Engineer: The target is a DUF7683 domain-containing protein from an unclassified Streptomyces, possibly just one domain of it.

Target sequence: MIIYVVTEFDKATEELLSEVQLENPDGTELAQLFNEPLNTFVNSYPIGTKEAEALATRYGLKFDLTKNNYFLDPYSEGA

Starting minibinder, 85 residues: GWIEEFREELEELKEEAEEAIESGRGSPRVQSARKRVYGQAENLIEILDEYEDEDEDSEEMLELAEVIAKQIDRVKKKLRMLAKQ

Structure prediction before any mutation:
Amino acid sequence: MIIYVVTEFDKATEELLSEVQLENPDGTELAQLFNEPLNTFVNSYPIGTKEAEALATRYGLKFDLTKNNYFLDPYSEGA
Amino acid sequence: GWIEEFREELEELKEEAEEAIESGRGSPRVQSARKRVYGQAENLIEILDEYEDEDEDSEEMLELAEVIAKQIDRVKKKLRMLAKQ
């Protein structure tokens, strides 16, 4: 099973501020949003303006891109 | 070749992540993020191992090298950021 986590880091201090696991994620849709093939969608992907708008709309997340850096981290849990 | 070079680099990043995890430093959230970075490095090594016997200089393999190089850079950046926690 693959879970997807949005991580939030302060731009100035690089401190890890929060982590939010996406509920009912659609991995194919997420890979397409980041322009990545699903089979190599296994790392940490920066969330820019376009990605933040889509994620906010689809998953109800809030982003402050002027203050923080955000990443989408797909993570494979064991069987 | 570049497969062996990237593999060695990823093994070093794995060791760096493991040492940080074993140190016990940081919150449970930071430690969880370090374990995810360790797993991301493992995933990249597994991909490299799948292509171990291929022609590294083929057009397809050079395109893969560019993808993997970007992902290695992301692992390095995440480890650096988490080291500050």
């Amino acid at each position: 099973m693959i879970i997807y986590v949005v991580t939030e880091f302060d731009k100035a201090t690089e401190e890890l501020l929060s982590e939010v696991q996406l509920e009912n994620p659609d991995g194919t849709e997420l890979a397409q949003l980041f322009n990545e093939p699903l089979n190599t969608f296994v790392n940490s992907y920066p969330i820019g303006t376009k990605e933040a708008e889509a994620l906010a709309t689809r998953y109800g997340l809030k982003f402050d891109l002027t203050k923080n850096n955000y990443f989408l981290d797909p993570y494979s849990e064991g069987a | 070749g570049w497969i062996e070079e990237f593999r060695e680099e990823l093994e070093e990043l794995k060791e760096e992540a493991e040492e940080a995890i074993e140190s016990g430093r940081g919150s449970p959230r930071v430690q969880s993020a370090r374990k995810r970075v360790y797993g991301q490095a493992e995933n990249l090594i597994e991909i490299l191992d799948e292509y171990e016997d291929e022609d590294e200089d083929s057009e397809e393999m050079l395109e893969l090298a560019e993808v993997i190089a970007k992902q290695i850079d992301r692992v390095k950046k995440k480890l650096r950021m988490l080291a500050k926690q």

How does the binder sit?

Analyst: All structures and outcomes here are computed predictions, with no binding measured. The binder uses its second and third helices. On helix 2, Arg29 lies across target Leu16, Ser18 and Glu19, and Arg36 forms a salt bridge with that glutamate. On helix 3, Lys78, Met81 and Leu82 gather around target Phe9, while Lys84 and the terminal Gln85 meet the target loop from Glu14 to Leu16.

Engineer: What does tryptophan in place of Gly39 do?

Analyst: Predicted binding is stronger, making this mutant the current lead. The helix 2 glycine has no steady contact, whereas tryptophan rests against target Tyr75, Glu77 and Gly78, probably covering unused surface. Binder Asn43 also gains a hydrogen bond to the backbone of target Ser76.

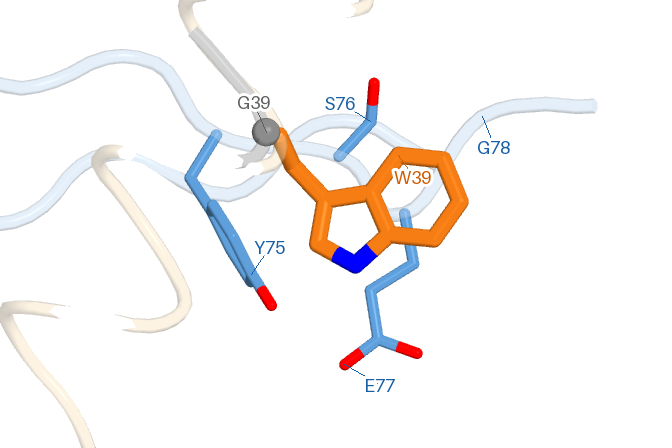
Tryptophan (orange) in place of Gly39 (gray), beside target Tyr75, Ser76, Glu77 and Gly78 (blue). Here and below, any dashes link polar atoms that lie close in one sampled model; the discussion ignores those that don't recur across predictions.

Engineer: And lysine in place of Arg74?

Analyst: It weakens predicted binding. The helix 3 arginine pairs with target Glu36 and leans on target Tyr45, and the mutant cannot be placed reliably. Lysine keeps the charge, so arginine's reach or flat tip may matter.

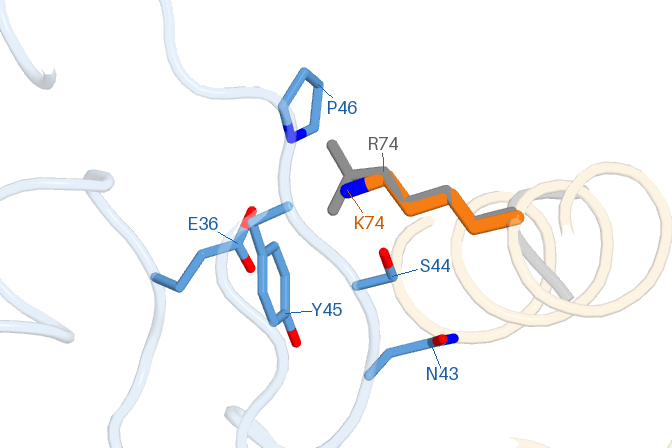
Lysine in place of Arg74, near target Glu36 and Tyr45.

Engineer: Suppose that lysine comes with alanine in place of Tyr51.

Analyst: Modelled binding is weaker than the current lead's, and the pose is uncertain. Tyr51, on helix 2, only grazes target Asn39, and trimming it does not rescue the lysine.

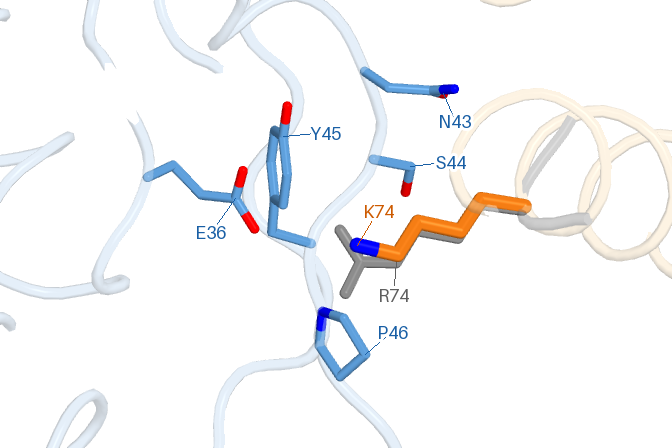
Lysine in place of Arg74 in the double mutant, near target Glu36 and Tyr45.

Engineer: What about asparagine in place of Arg36, with aspartate in place of Tyr51?

Analyst: Expected binding is weaker. In the current lead, Arg36 touches target Val5 and Tyr75 and forms salt bridges with target Glu19 and Asp73. Short, neutral asparagine could forfeit those, but with no dependable pose and a second substitution, the cause stays open.

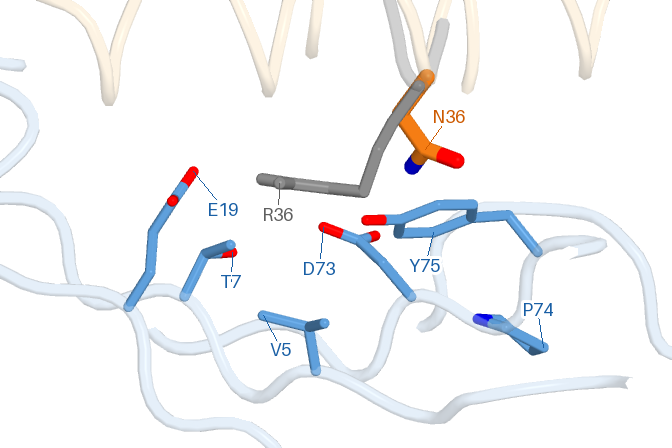
Asparagine in place of Arg36, near target Val5, Glu19, Asp73 and Tyr75.

Engineer: Alanine in place of Lys35, plus glutamate in place of Leu82?

Analyst: Predicted binding is far weaker, with no clear placement. Alanine cannot keep the helix 2 lysine's salt bridge to target Glu77, and glutamate puts a charge where leucine meets target Phe9. Either could hurt.

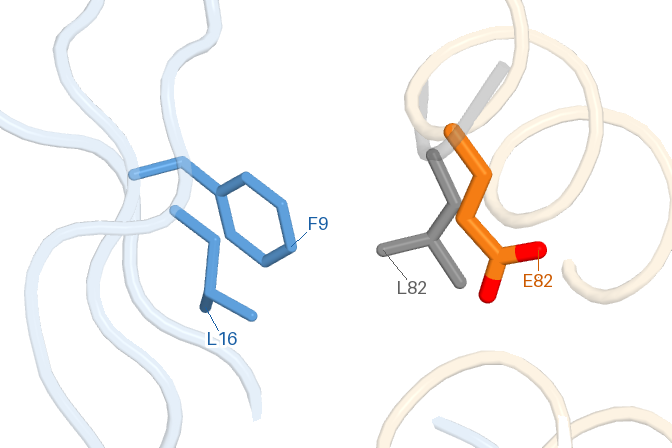
Glutamate in place of Leu82, overlaid on the earlier design's pose, near target Phe9 and Leu16.

Engineer: How does isoleucine in place of Arg36 fare?

Analyst: It strengthens predicted binding and joins the current lead. The salt bridges go, and isoleucine sits against target Val5, Asp73 and Tyr75. Binder Ser32 and the Ala33 backbone now hydrogen-bond to target Glu19, and binder Gln40 to target Asp73, though binder Ile47 leaves target Val42. Neighbors apparently satisfy the acids while isoleucine supplies nonpolar contact.

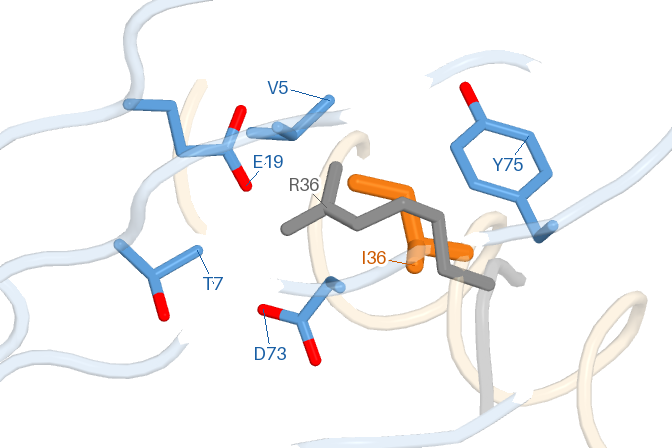
Isoleucine in place of Arg36, near target Val5, Glu19, Asp73 and Tyr75.

Engineer: Take phenylalanine in place of binder Asn43, with leucine in place of Val67.

Analyst: Computed binding is stronger, so both carry forward. Phenylalanine stays on target Val42 but gives up target Ser76. On helix 3, leucine reaches target Pro37, where valine had no lasting contact. Binder Gln40 gains contact with target Val42 and Tyr75 but loses its bond to Asp73, among other shifts. Added nonpolar surface may suit this loop, though neither substitution can be credited alone.

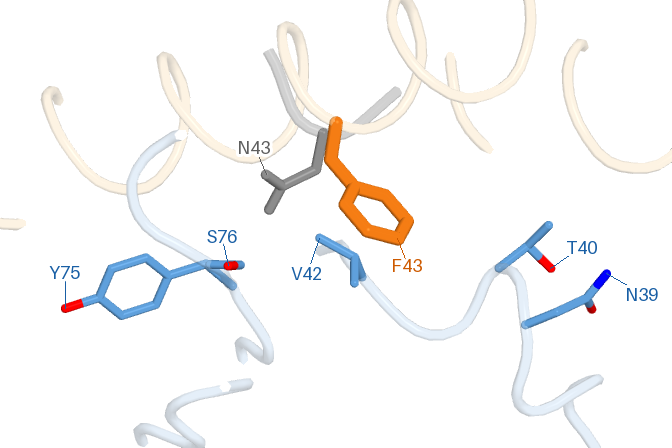
Phenylalanine in place of binder Asn43, near target Thr40, Val42 and Ser76.

Engineer: And phenylalanine in place of Ile36, with leucine in place of Gln40?

Analyst: The prediction is much weaker binding, without a settled pose. Ile36 touches target Tyr75, and Gln40 hydrogen-bonds to the backbone of target Asn43 and Pro74. Leucine's side chain cannot make those bonds, and the ring may fit poorly.

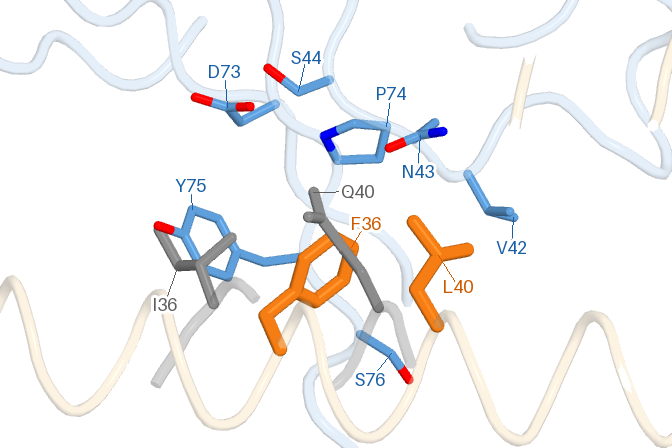
Leucine in place of Gln40 and phenylalanine in place of Ile36, near target Asn43, Pro74 and Tyr75.

Engineer: What of leucine in place of Arg29, with alanine in place of Trp39?

Analyst: Binding is predicted to weaken. Leucine still covers target Leu16 through Glu19, but loses the hydrogen bond to the target's Leu17 backbone. Alanine touches target Tyr75, whereas tryptophan reached target Glu77 and Gly78. Losing the large ring is a plausible but unproven cause.

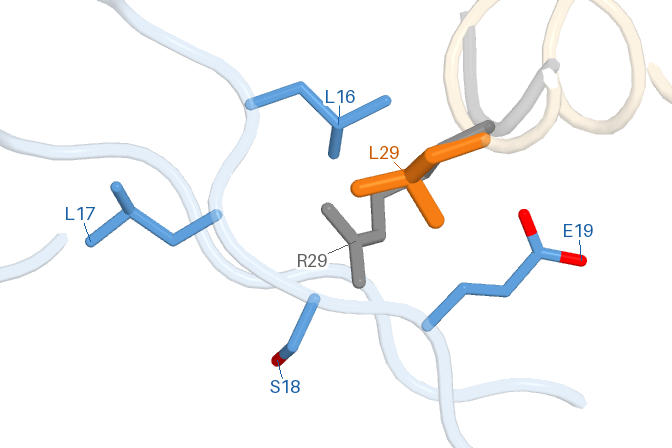
Leucine in place of Arg29, beside target Leu16 through Glu19.

Engineer: Phenylalanine in place of Leu67?

Analyst: Modelled binding becomes far weaker, and the complex is poorly defined. Leucine rests on target Pro37, where a larger, rigid ring may not fit.

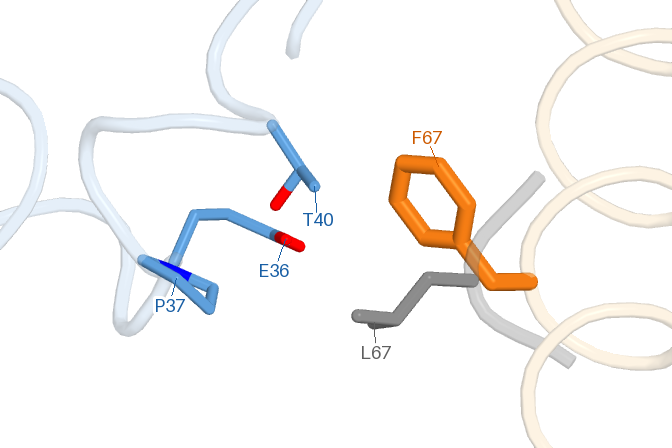
Phenylalanine in place of Leu67, near target Glu36, Pro37 and Thr40.

Engineer: How about valine in place of Arg29, with phenylalanine in place of Leu44?

Analyst: Stronger predicted binding makes this the current lead. Valine keeps contact with target Leu16, Ser18 and Glu19 but loses Leu17. Further along helix 2, Leu44 only brushed target Asn43, while phenylalanine lies on target Thr40 and Val42. Binder Ile36 picks up target Val5, and binder Ile47 and Leu67 leave target Thr40 and Pro37, respectively. The ring may fill spare room, but its effect is not separated from valine's.

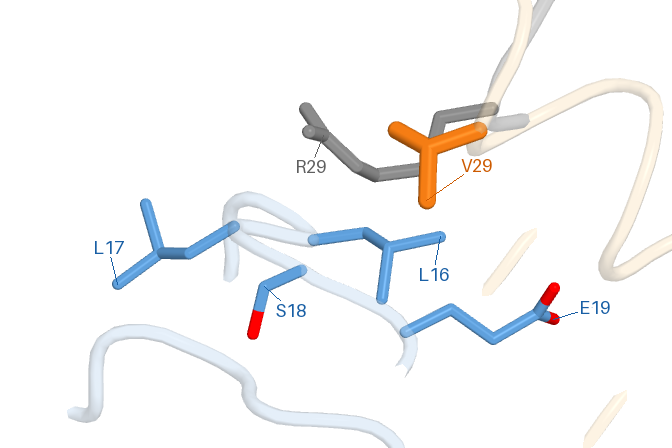
Valine in place of Arg29, beside target Leu16 through Glu19.

Engineer: And tyrosine in place of Phe44?

Analyst: Expected binding is far weaker, with no trustworthy pose. Phenylalanine sits against target Thr40 and Val42, so the added hydroxyl may be crowded or buried without a partner.

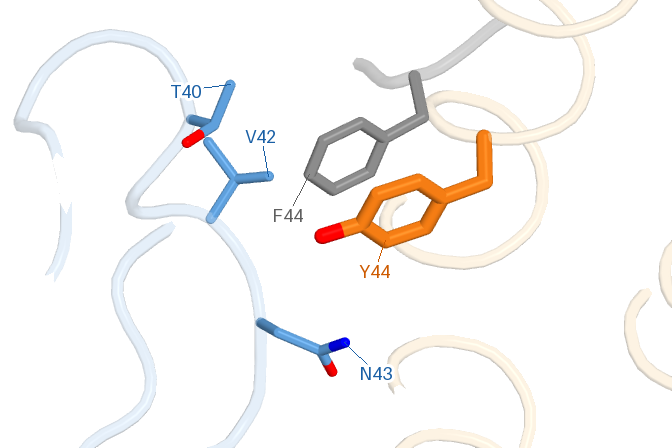
Tyrosine in place of Phe44, near target Thr40, Val42 and Asn43.

Engineer: What does tryptophan in place of Gln71 do?

Analyst: It greatly weakens predicted binding and leaves the placement unresolved. This helix 3 glutamine hydrogen-bonds to target Asn43 and Tyr45, an arrangement a bulky indole probably cannot reproduce.

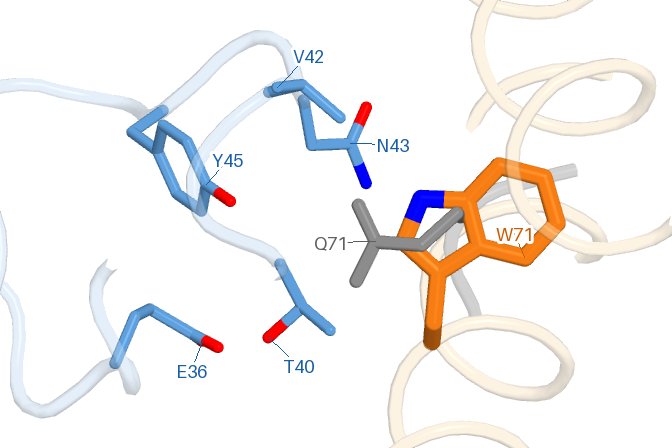
Tryptophan in place of Gln71, near target Thr40, Asn43 and Tyr45.

Engineer: Proline in place of Ala33, together with methionine in place of Gln85?

Analyst: Computed binding is much weaker. Methionine still touches target Glu15 and Leu16 but loses glutamine's hydrogen bonds to the backbone of target Glu14 and Leu16. Proline meets target Leu16, which alanine only skimmed, while binder Val29 loses target Ser18 and Glu19, and binder Val30 loses target Leu16. Both the missing bonds and a distorted helix 2 could contribute.

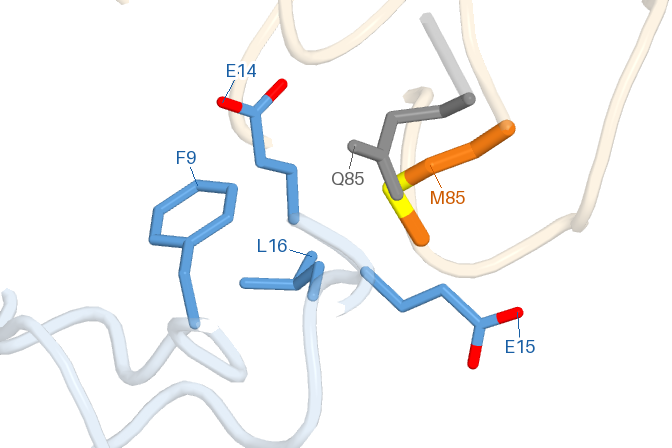
Methionine in place of Gln85, near target Glu14, Glu15 and Leu16.

Engineer: And leucine in place of Ile36?

Analyst: Far weaker binding is predicted, with no reliable pose. Isoleucine contacts target Val5 and Tyr75. Leucine has the same size and similar greasiness, which suggests that branching matters.

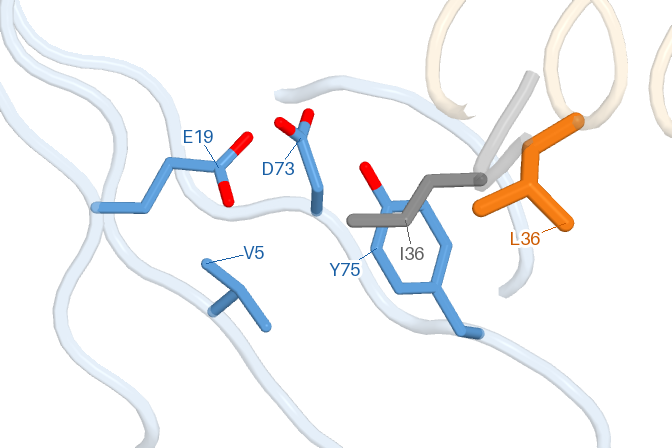
Leucine in place of Ile36, near target Val5 and Tyr75.

Engineer: Consider phenylalanine in place of Lys84, with asparagine in place of Gln85.

Analyst: Modelled binding weakens sharply, and the binder's position is uncertain. Phenylalanine cannot keep lysine's salt bridge with target Glu14, and the shorter asparagine may not reach the target backbone as glutamine does.

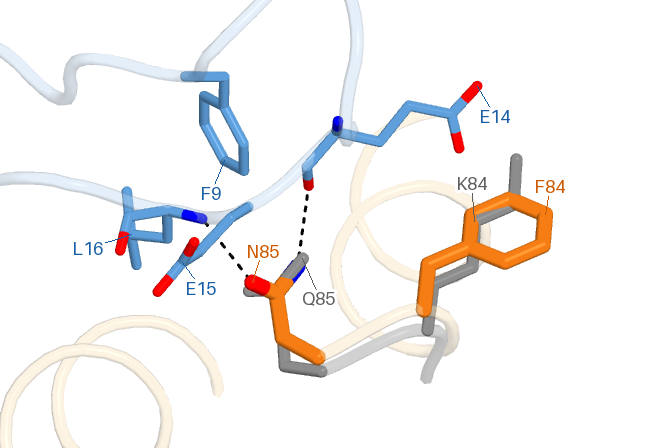
Asparagine in place of Gln85 and phenylalanine in place of Lys84, near target Glu14 through Leu16.

Engineer: What about phenylalanine in place of Ile36 by itself?

Analyst: Predicted binding is far weaker, with no convincing pose, so this substitution is harmful even with binder Gln40 intact. The ring presumably has an unsuitable shape for the space by target Val5 and Tyr75.

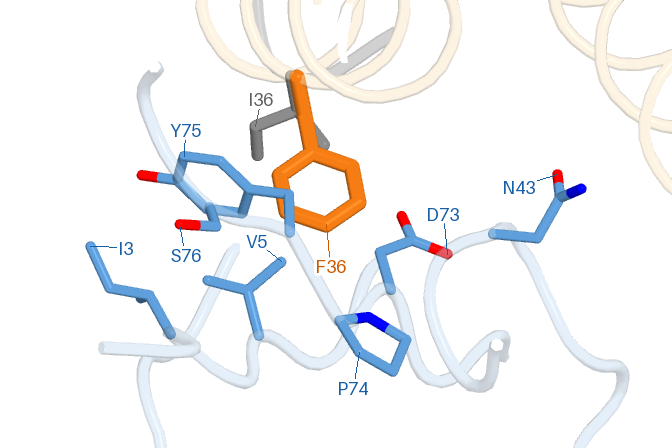
Phenylalanine in place of Ile36, overlaid on the earlier design's pose, near target Val5, Asp73 and Tyr75.

Engineer: Which design comes out best?

Analyst: The current lead, carrying Val29, Ile36, Trp39, Phe43, Phe44 and Leu67. Its predicted binding is far stronger than the starting design's, and its interface is modelled with confidence.

Final sequence: GWIEEFREELEELKEEAEEAIESGRGSPVVQSARKIVYWQAEFFIEILDEYEDEDEDSEEMLELAELIAKQIDRVKKKLRMLAKQ

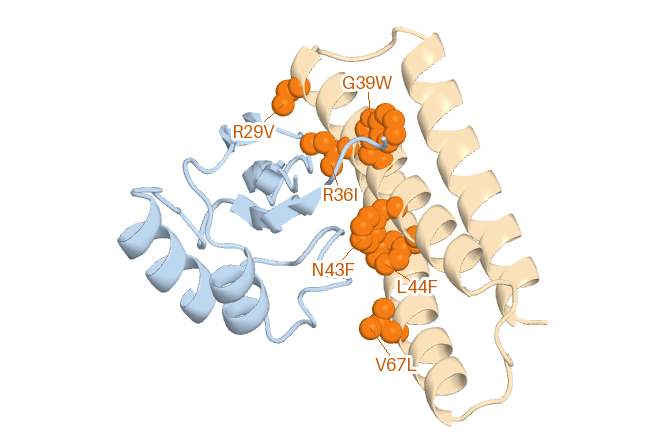
The final complex, with the target pale blue, the binder pale orange and side chains that differ from the start as orange spheres.

Engineer: So what does this target want from a binder?

Analyst: On helix 2, the predictions favor well-fitted nonpolar side chains: isoleucine at 36 against target Val5 and Tyr75, and tryptophan at 39 over target Tyr75, Glu77 and Gly78. They also favor phenylalanines at 43 and 44 around target Val42, valine at 29 by target Leu16, and helix 3's Leu67 by target Thr40, though these arrived in pairs.

The favored design keeps its polar anchors: Gln40, Gln71 and Gln85 for hydrogen bonds, and Arg74, Lys78 and Lys84 opposite target Glu36, Asp73 and Glu14. Binder Met81 and Leu82 cover target Phe9.

The predictions argue against extra bulk at binder positions 67 and 71, phenylalanine at 36, and even close chemical relatives: leucine at 36, tyrosine at 44 and lysine at 74.